# A minibinder against a bacterial Rieske domain

The binder covered a surface of a bacterial Rieske domain-containing protein made of short strands and adjoining loops, where aromatic and aliphatic side chains lay among charged ones. The 93-residue minibinder met it with its second and third helices. All structures and binding outcomes here were predicted by computation, and none was measured.

Target sequence: MAKWHRTVPVDSFQRAASVQCGKRRIALFKLEDGVYAIDDVCSHEFSLLSEGEVWEGEVYCVKHGSRFDIRTGKVLSLPATKDVRTYEVKVEDGYVYVRC

Starting binder: SKEEILERLAREYEKVLEKKIAEFVAEMKASGEPITELSIYALQAELFADIDEDAEEIAEEFGDDKEFVEKYKIKVLKDLLRLLHQLRKKELQ

Computed backbone of the complex, before any changes:
Amino acid sequence: MAKWHRTVPVDSFQRAASVQCGKRRIALFKLEDGVYAIDDVCSHEFSLLSEGEVWEGEVYCVKHGSRFDIRTGKVLSLPATKDVRTYEVKVEDGYVYVRC
Amino acid sequence: SKEEILERLAREYEKVLEKKIAEFVAEMKASGEPITELSIYALQAELFADIDEDAEEIAEEFGDDKEFVEKYKIKVLKDLLRLLHQLRKKELQ
Repeated sequence: MAKWHRTVPVDSFQRAASVQCGKRRIALFKLEDGVYAIDDVCSHEFSLLSEGEVWEGEVYCVKHGSRFDIRTGKVLSLPATKDVRTYEVKVEDGYVYVRC
Repeated sequence: SKEEILERLAREYEKVLEKKIAEFVAEMKASGEPITELSIYALQAELFADIDEDAEEIAEEFGDDKEFVEKYKIKVLKDLLRLLHQLRKKELQ
């Protein structure tokens, strides 16, 4: 059963963070309209999306340039062919909570 | 400093990447072929391979400092991704 996990203070990162939620490694992204959470590991190859380049709500995996929509987890370009998982997020009492 | 050397080398390589991207665009337009996600992916794959190959030359010069070579490669890859994002905006949007 998925539960809310308290992760990091919302003020502890500017654009992106990597957090652990149970057995899952999750990337947090601050976008203009809120904080979003997706799998941190690229669906193509081990590479951390939290370390990728972010422009206009899209993250580029540095290893091979796969792109993902941060809000939906949807894969946008090759070589990745599979979406990444998204997670519910809330900010409460200065902390980011992720439901995993 | 090594950081200044890295930034200078990366700036110089960015110009090489810009030229290759401009040549790709010019060739596609001259041939009448559309620029698409697939053609940009093919360009991306080619340029990633070029970076890997060209970084080996940096490794030969700075090979005893593997951290420097890795930082250089990552910086150049990030520059490439920014340039390809700009290309997508210009040609696909």

Each trial changed the incumbent, meaning the best design up to that point. Changes always refer to binder positions.

## The strand face and neighbouring loops

Trial 1, H85N, made predicted binding much weaker. In helix 3, His85 had rested against the target's Trp55 and Tyr60 and hydrogen-bonded to Glu56 and Tyr60. The variant could not be placed reliably on the target. Asparagine can hydrogen-bond, but probably lacked the reach and flat ring that suited this aromatic patch.

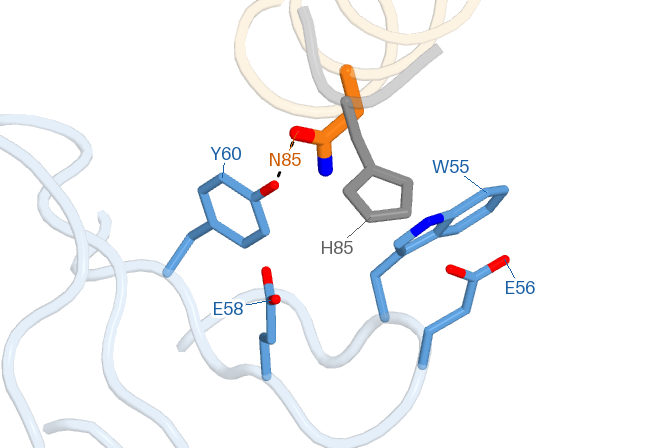
H85N beside target Trp55, Glu56 and Tyr60, with the old side chain gray, the new one orange and target residues blue. Each close-up shows one of several predicted models, with close polar atoms joined by dashes; the discussion ignores those that don't recur across predictions.

In trial 2, L38S+L81M, predicted binding was far weaker. Leu38 in helix 2 had only grazed the target's Leu78, while Leu81 in helix 3 had nestled against Trp55, Tyr60 and Val62. No dependable complex emerged. Either the small polar serine or the flexible methionine could have loosened hydrophobic packing.

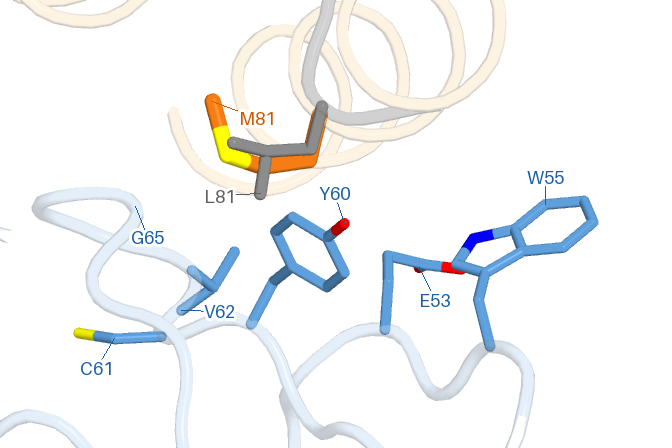
L81M near target Trp55, Tyr60 and Val62.

Q44K+H85W, trial 3, also gave much weaker predicted binding. Gln44 in helix 2 had hydrogen-bonded to the backbone of target His64 and touched Gly65. Lysine replaced its neutral amide with a charge, and tryptophan may have been too bulky for His85's place. With the binding mode uncertain, neither explanation could be checked.

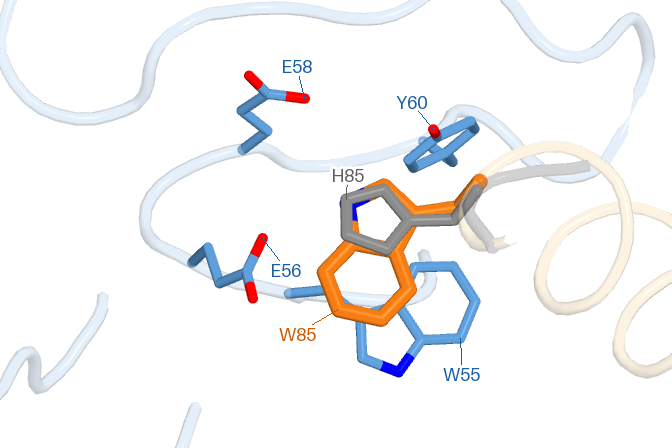
H85W, laid onto the earlier design's pose, near target Trp55, Glu56 and Tyr60.

Trial 4 tried K78R+R88N in helix 3, and predicted binding was substantially weaker. Lys78 had lain against target Val62 and formed a salt bridge with Glu53. Arg88 had hydrogen-bonded to Tyr60 and leaned on Arg67 despite their like charges. Asparagine removed that repulsion but was probably too short to reach the tyrosine, although no trustworthy placement showed this.

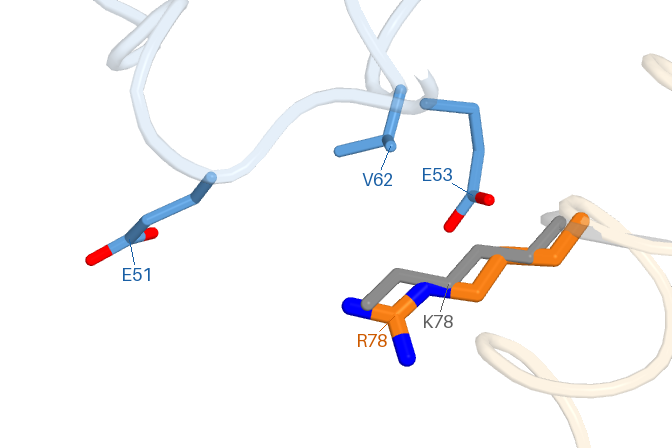
K78R near target Glu51, Glu53 and Val62.

With Y41W+F48W in trial 5, predicted binding became much weaker. In helix 2, Tyr41 had covered the target's Leu78 and Pro79, and Phe48 its Lys63 and His64. The variant found no well-defined position, perhaps because one or both larger rings fitted these loops poorly.

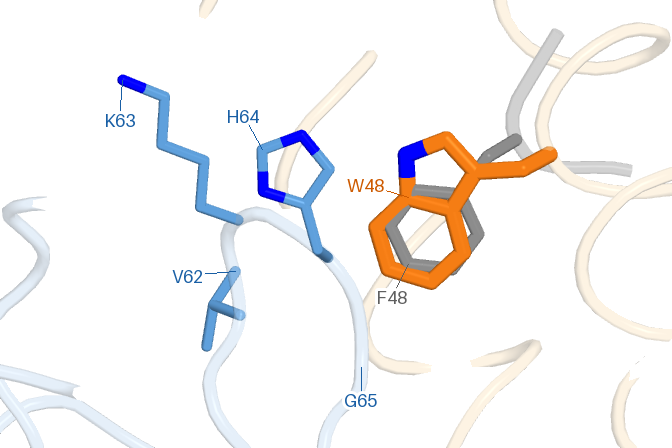
F48W beside target Val62, Lys63, His64 and Gly65.

## Helix 2 and the adjacent packing

Trial 6, E53K+F62Y, made predicted binding stronger, and this design became the incumbent. Neither helix 2 position touched the target consistently before or after, so contacts did not explain the result. The charge reversal or the added hydroxyl may have acted through the binder's own fold or electrostatics.

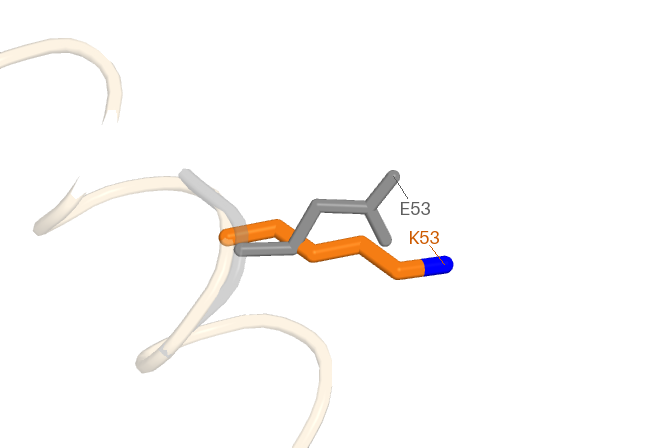
E53K on the binder, with no target residue close enough to draw.

Predicted binding was far weaker after F48M+L81F in trial 7. Met48 kept contact with target His64, while Phe81 retained the leucine's partners and extended to His64 and Gly65. Elsewhere, binder Tyr41 lost Pro79, Gln44 lost Gly65 and Leu77 lost Val62. The bigger ring may have displaced its neighbours, though the methionine could also have contributed.

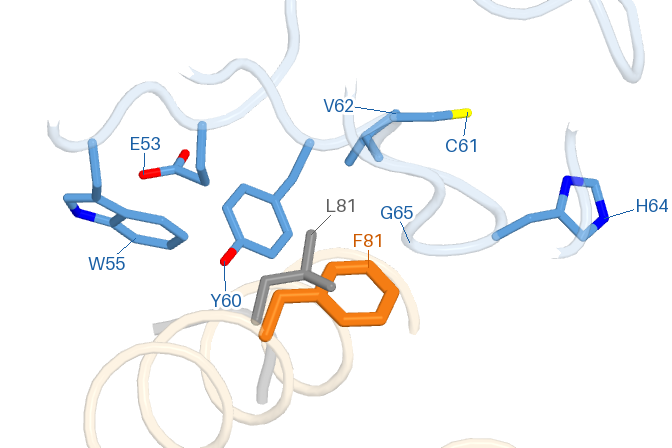
L81F among target Trp55, Tyr60, Val62, His64 and Gly65.

Trial 8 made the single change E37M, with much weaker predicted binding. Glu37 in helix 2 had formed a salt bridge with target Arg67, whereas the uncharged methionine merely brushed Arg67 and Leu76. Hydrogen bonds from binder His85 to Glu56 and from Arg88 to Tyr60 also disappeared, suggesting that the charge pair helped seat both helices.

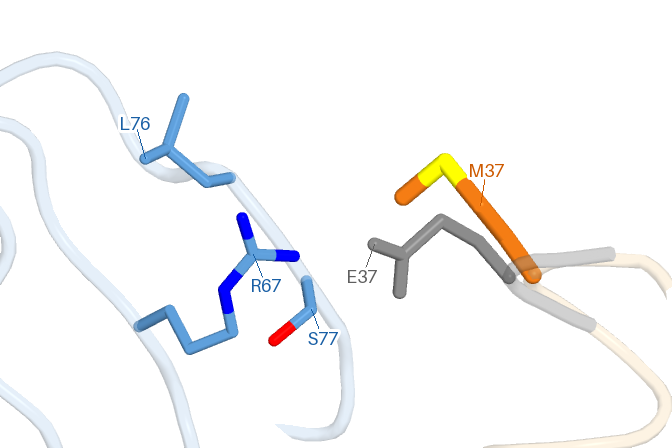
E37M near target Arg67, Leu76 and Ser77.

For E37K+L81F, trial 9, predicted binding was again far weaker. Lysine put a positive charge where glutamate had paired with target Arg67, and phenylalanine added bulk where leucine had met Trp55, Tyr60 and Val62. Repulsion and crowding were both plausible, but the complex was too uncertain to distinguish them.

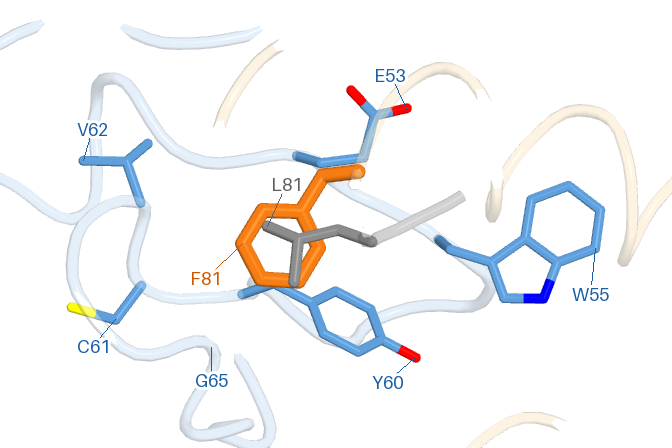
L81F near target Trp55, Tyr60 and Val62.

A45K in trial 10 gave stronger predicted binding and was carried forward. Neither alanine nor lysine at this helix 2 position made a lasting contact with the target, which left the gain unexplained. Like E53K, it made the binder more positive, so a longer-range electrostatic effect was possible.

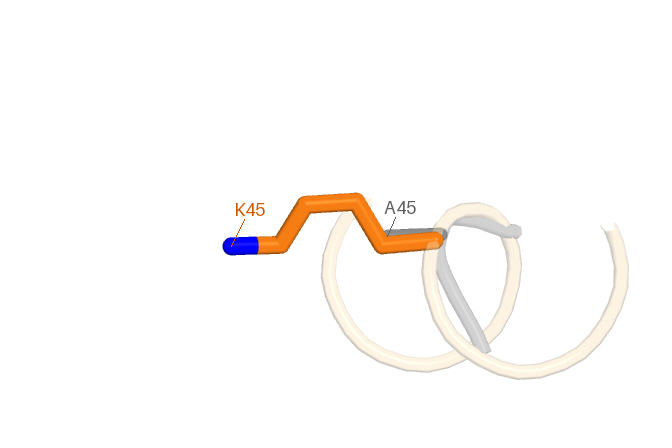
A45K, with no target residue near enough to be shown.

## The Val62–Gly65 segment and its flanks

Trial 11 introduced F48Y; predicted binding was stronger, and the change joined the incumbent. Phe48 had by then been touching only target His64. Tyr48 lay against Lys63 and His64 and hydrogen-bonded to the backbone of Val62 and Gly65. The hydroxyl apparently satisfied exposed backbone groups while the ring preserved the packing.

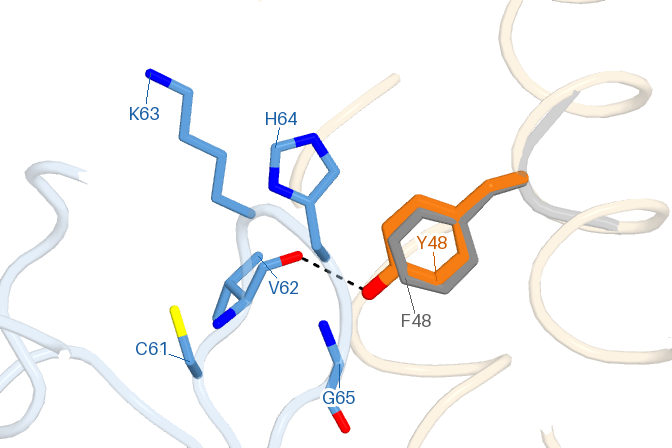
F48Y beside target Val62, Lys63, His64 and Gly65.

When trial 12 repeated H85N, predicted binding was much weaker. His85 had still been touching target Trp55 and Tyr60 and hydrogen-bonding to Glu56 and Tyr60, and without it the model again could not settle on a complex. The gains elsewhere evidently did not compensate.

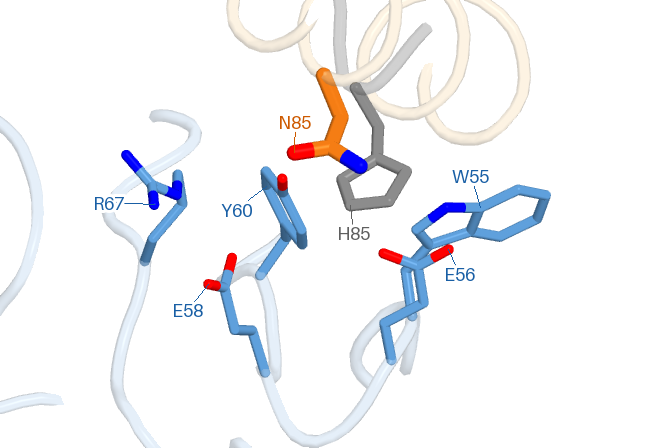
H85N near target Trp55, Glu56, Tyr60 and Arg67.

L77I+K78F left predicted binding far weaker in trial 13. Leu77 in helix 3 had sat against target Val62, which isoleucine scarcely reached. Phe78 touched Gly52, Glu53 and Val62 but could not reproduce the lysine's salt bridge to Glu53. Binder Gln44 also lost Gly65, Leu81 lost Val62, and Arg88 lost its hydrogen bond to Tyr60, suggesting a shifted fit.

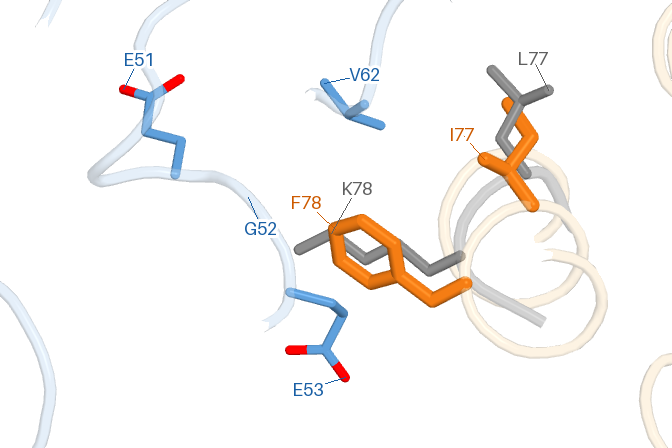
L77I+K78F near target Gly52, Glu53 and Val62.

Trial 14 combined E37I+Y48N, and predicted binding proved much weaker. Isoleucine could not replace the salt bridge to target Arg67. Asparagine lacked the tyrosine's ring and probably its reach to the backbone of Val62 and Gly65. Either loss might explain why no credible arrangement was found.

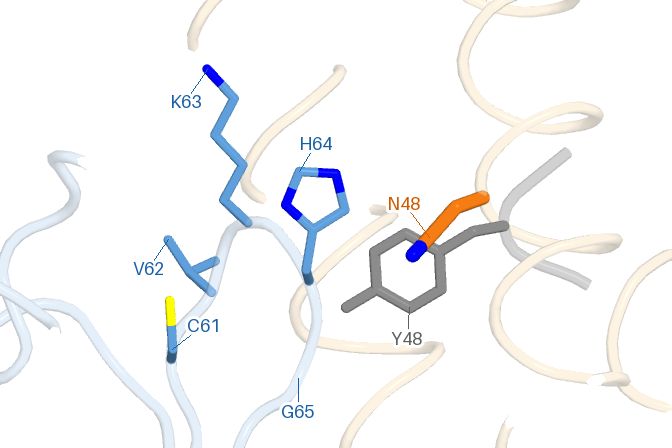
Y48N near target Val62, Lys63, His64 and Gly65.

In trial 15, Y41H+Q44D produced far weaker predicted binding. Histidine offered less hydrophobic surface than tyrosine to target Leu78 and Pro79. Aspartate was shorter than glutamine and could not ordinarily donate a hydrogen bond to the His64 backbone. The variant's placement was unreliable, so these reasons remained inferences.

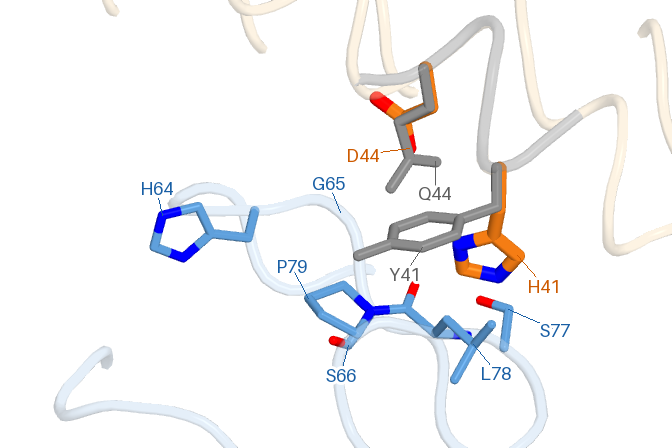
Y41H+Q44D, laid onto the earlier design's pose, near target His64, Gly65, Leu78 and Pro79.

## The Arg67 edge and helix 3

Predicted binding was much weaker with E37M+L84M in trial 16, and no convincing complex formed. Leu84 in helix 3 had only skimmed target Tyr60, whereas Glu37 had paired with Arg67. Since E37M alone had already been costly, it may have accounted for this result too.

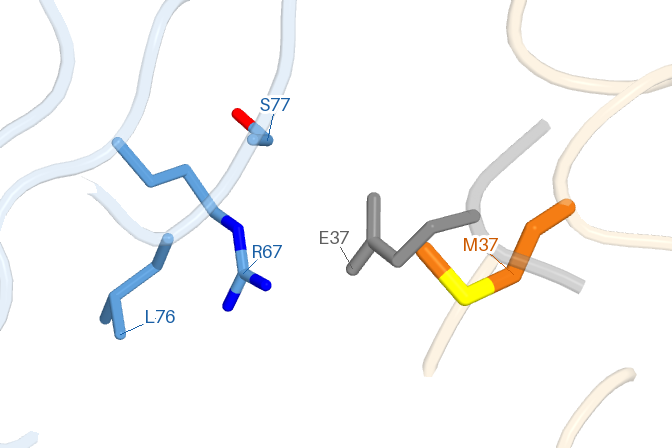
E37M near target Arg67, Leu76 and Ser77.

Trial 17, L81Y, yielded far weaker predicted binding. Tyr81 kept the contacts with target Trp55, Tyr60 and Val62, reached Gly65, and hydrogen-bonded to the backbone of Val62 and Gly65. Binder Tyr48 gained a backbone hydrogen bond to His64 but lost its bond to Val62 and its contact with Lys63, while Gln44 lost Gly65. The tyrosines seemed to compete for the same stretch of backbone.

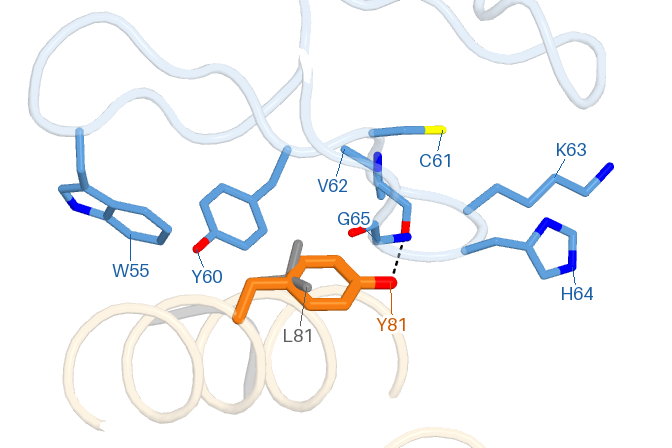
L81Y among target Trp55, Tyr60, Val62 and Gly65.

After K66E in trial 18, predicted binding was essentially unchanged, and the incumbent stayed. This helix 3 position had no persistent target contact with either charge. The result argued against net positive charge alone explaining the earlier gains.

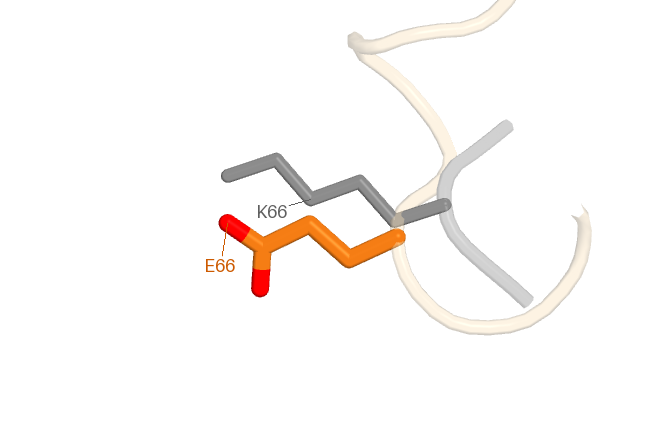
K66E, with no target residue within drawing range.

## The whole interface

The best design carried A45K+F48Y+E53K+F62Y. Its predicted binding was much stronger than the starting binder's, and its interface was modelled with confidence.

Final binder: SKEEILERLAREYEKVLEKKIAEFVAEMKASGEPITELSIYALQKELYADIDKDAEEIAEEYGDDKEFVEKYKIKVLKDLLRLLHQLRKKELQ

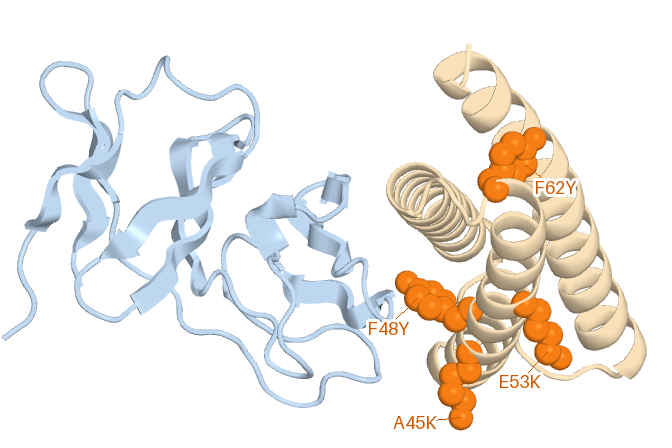
The final complex, with the target pale blue, the binder pale orange and side chains that differ from the start as orange spheres.

On helix 2, the predictions favored an acidic residue at 37 opposite target Arg67, and tyrosine at 48 to cover Lys63 and His64 while bonding to nearby backbone. On helix 3, they favored leucine at 81 against Trp55, Tyr60 and Val62, and histidine at 85 to combine ring packing with hydrogen bonds.

Binder Tyr41, Gln44, Leu77, Lys78 and Arg88 also appeared worth keeping for their packing and polar contacts, although they were changed only in pairs. Binder Arg82 against target Trp55 and Lys89 paired with Glu56 went untested. Lys45 and the Lys53/Tyr62 pair helped without steady target contact.

The predictions argued against removing the negative charge at 37, replacing histidine at 85 with asparagine, or putting an aromatic ring at 81, where new contacts came with the loss of neighbouring ones.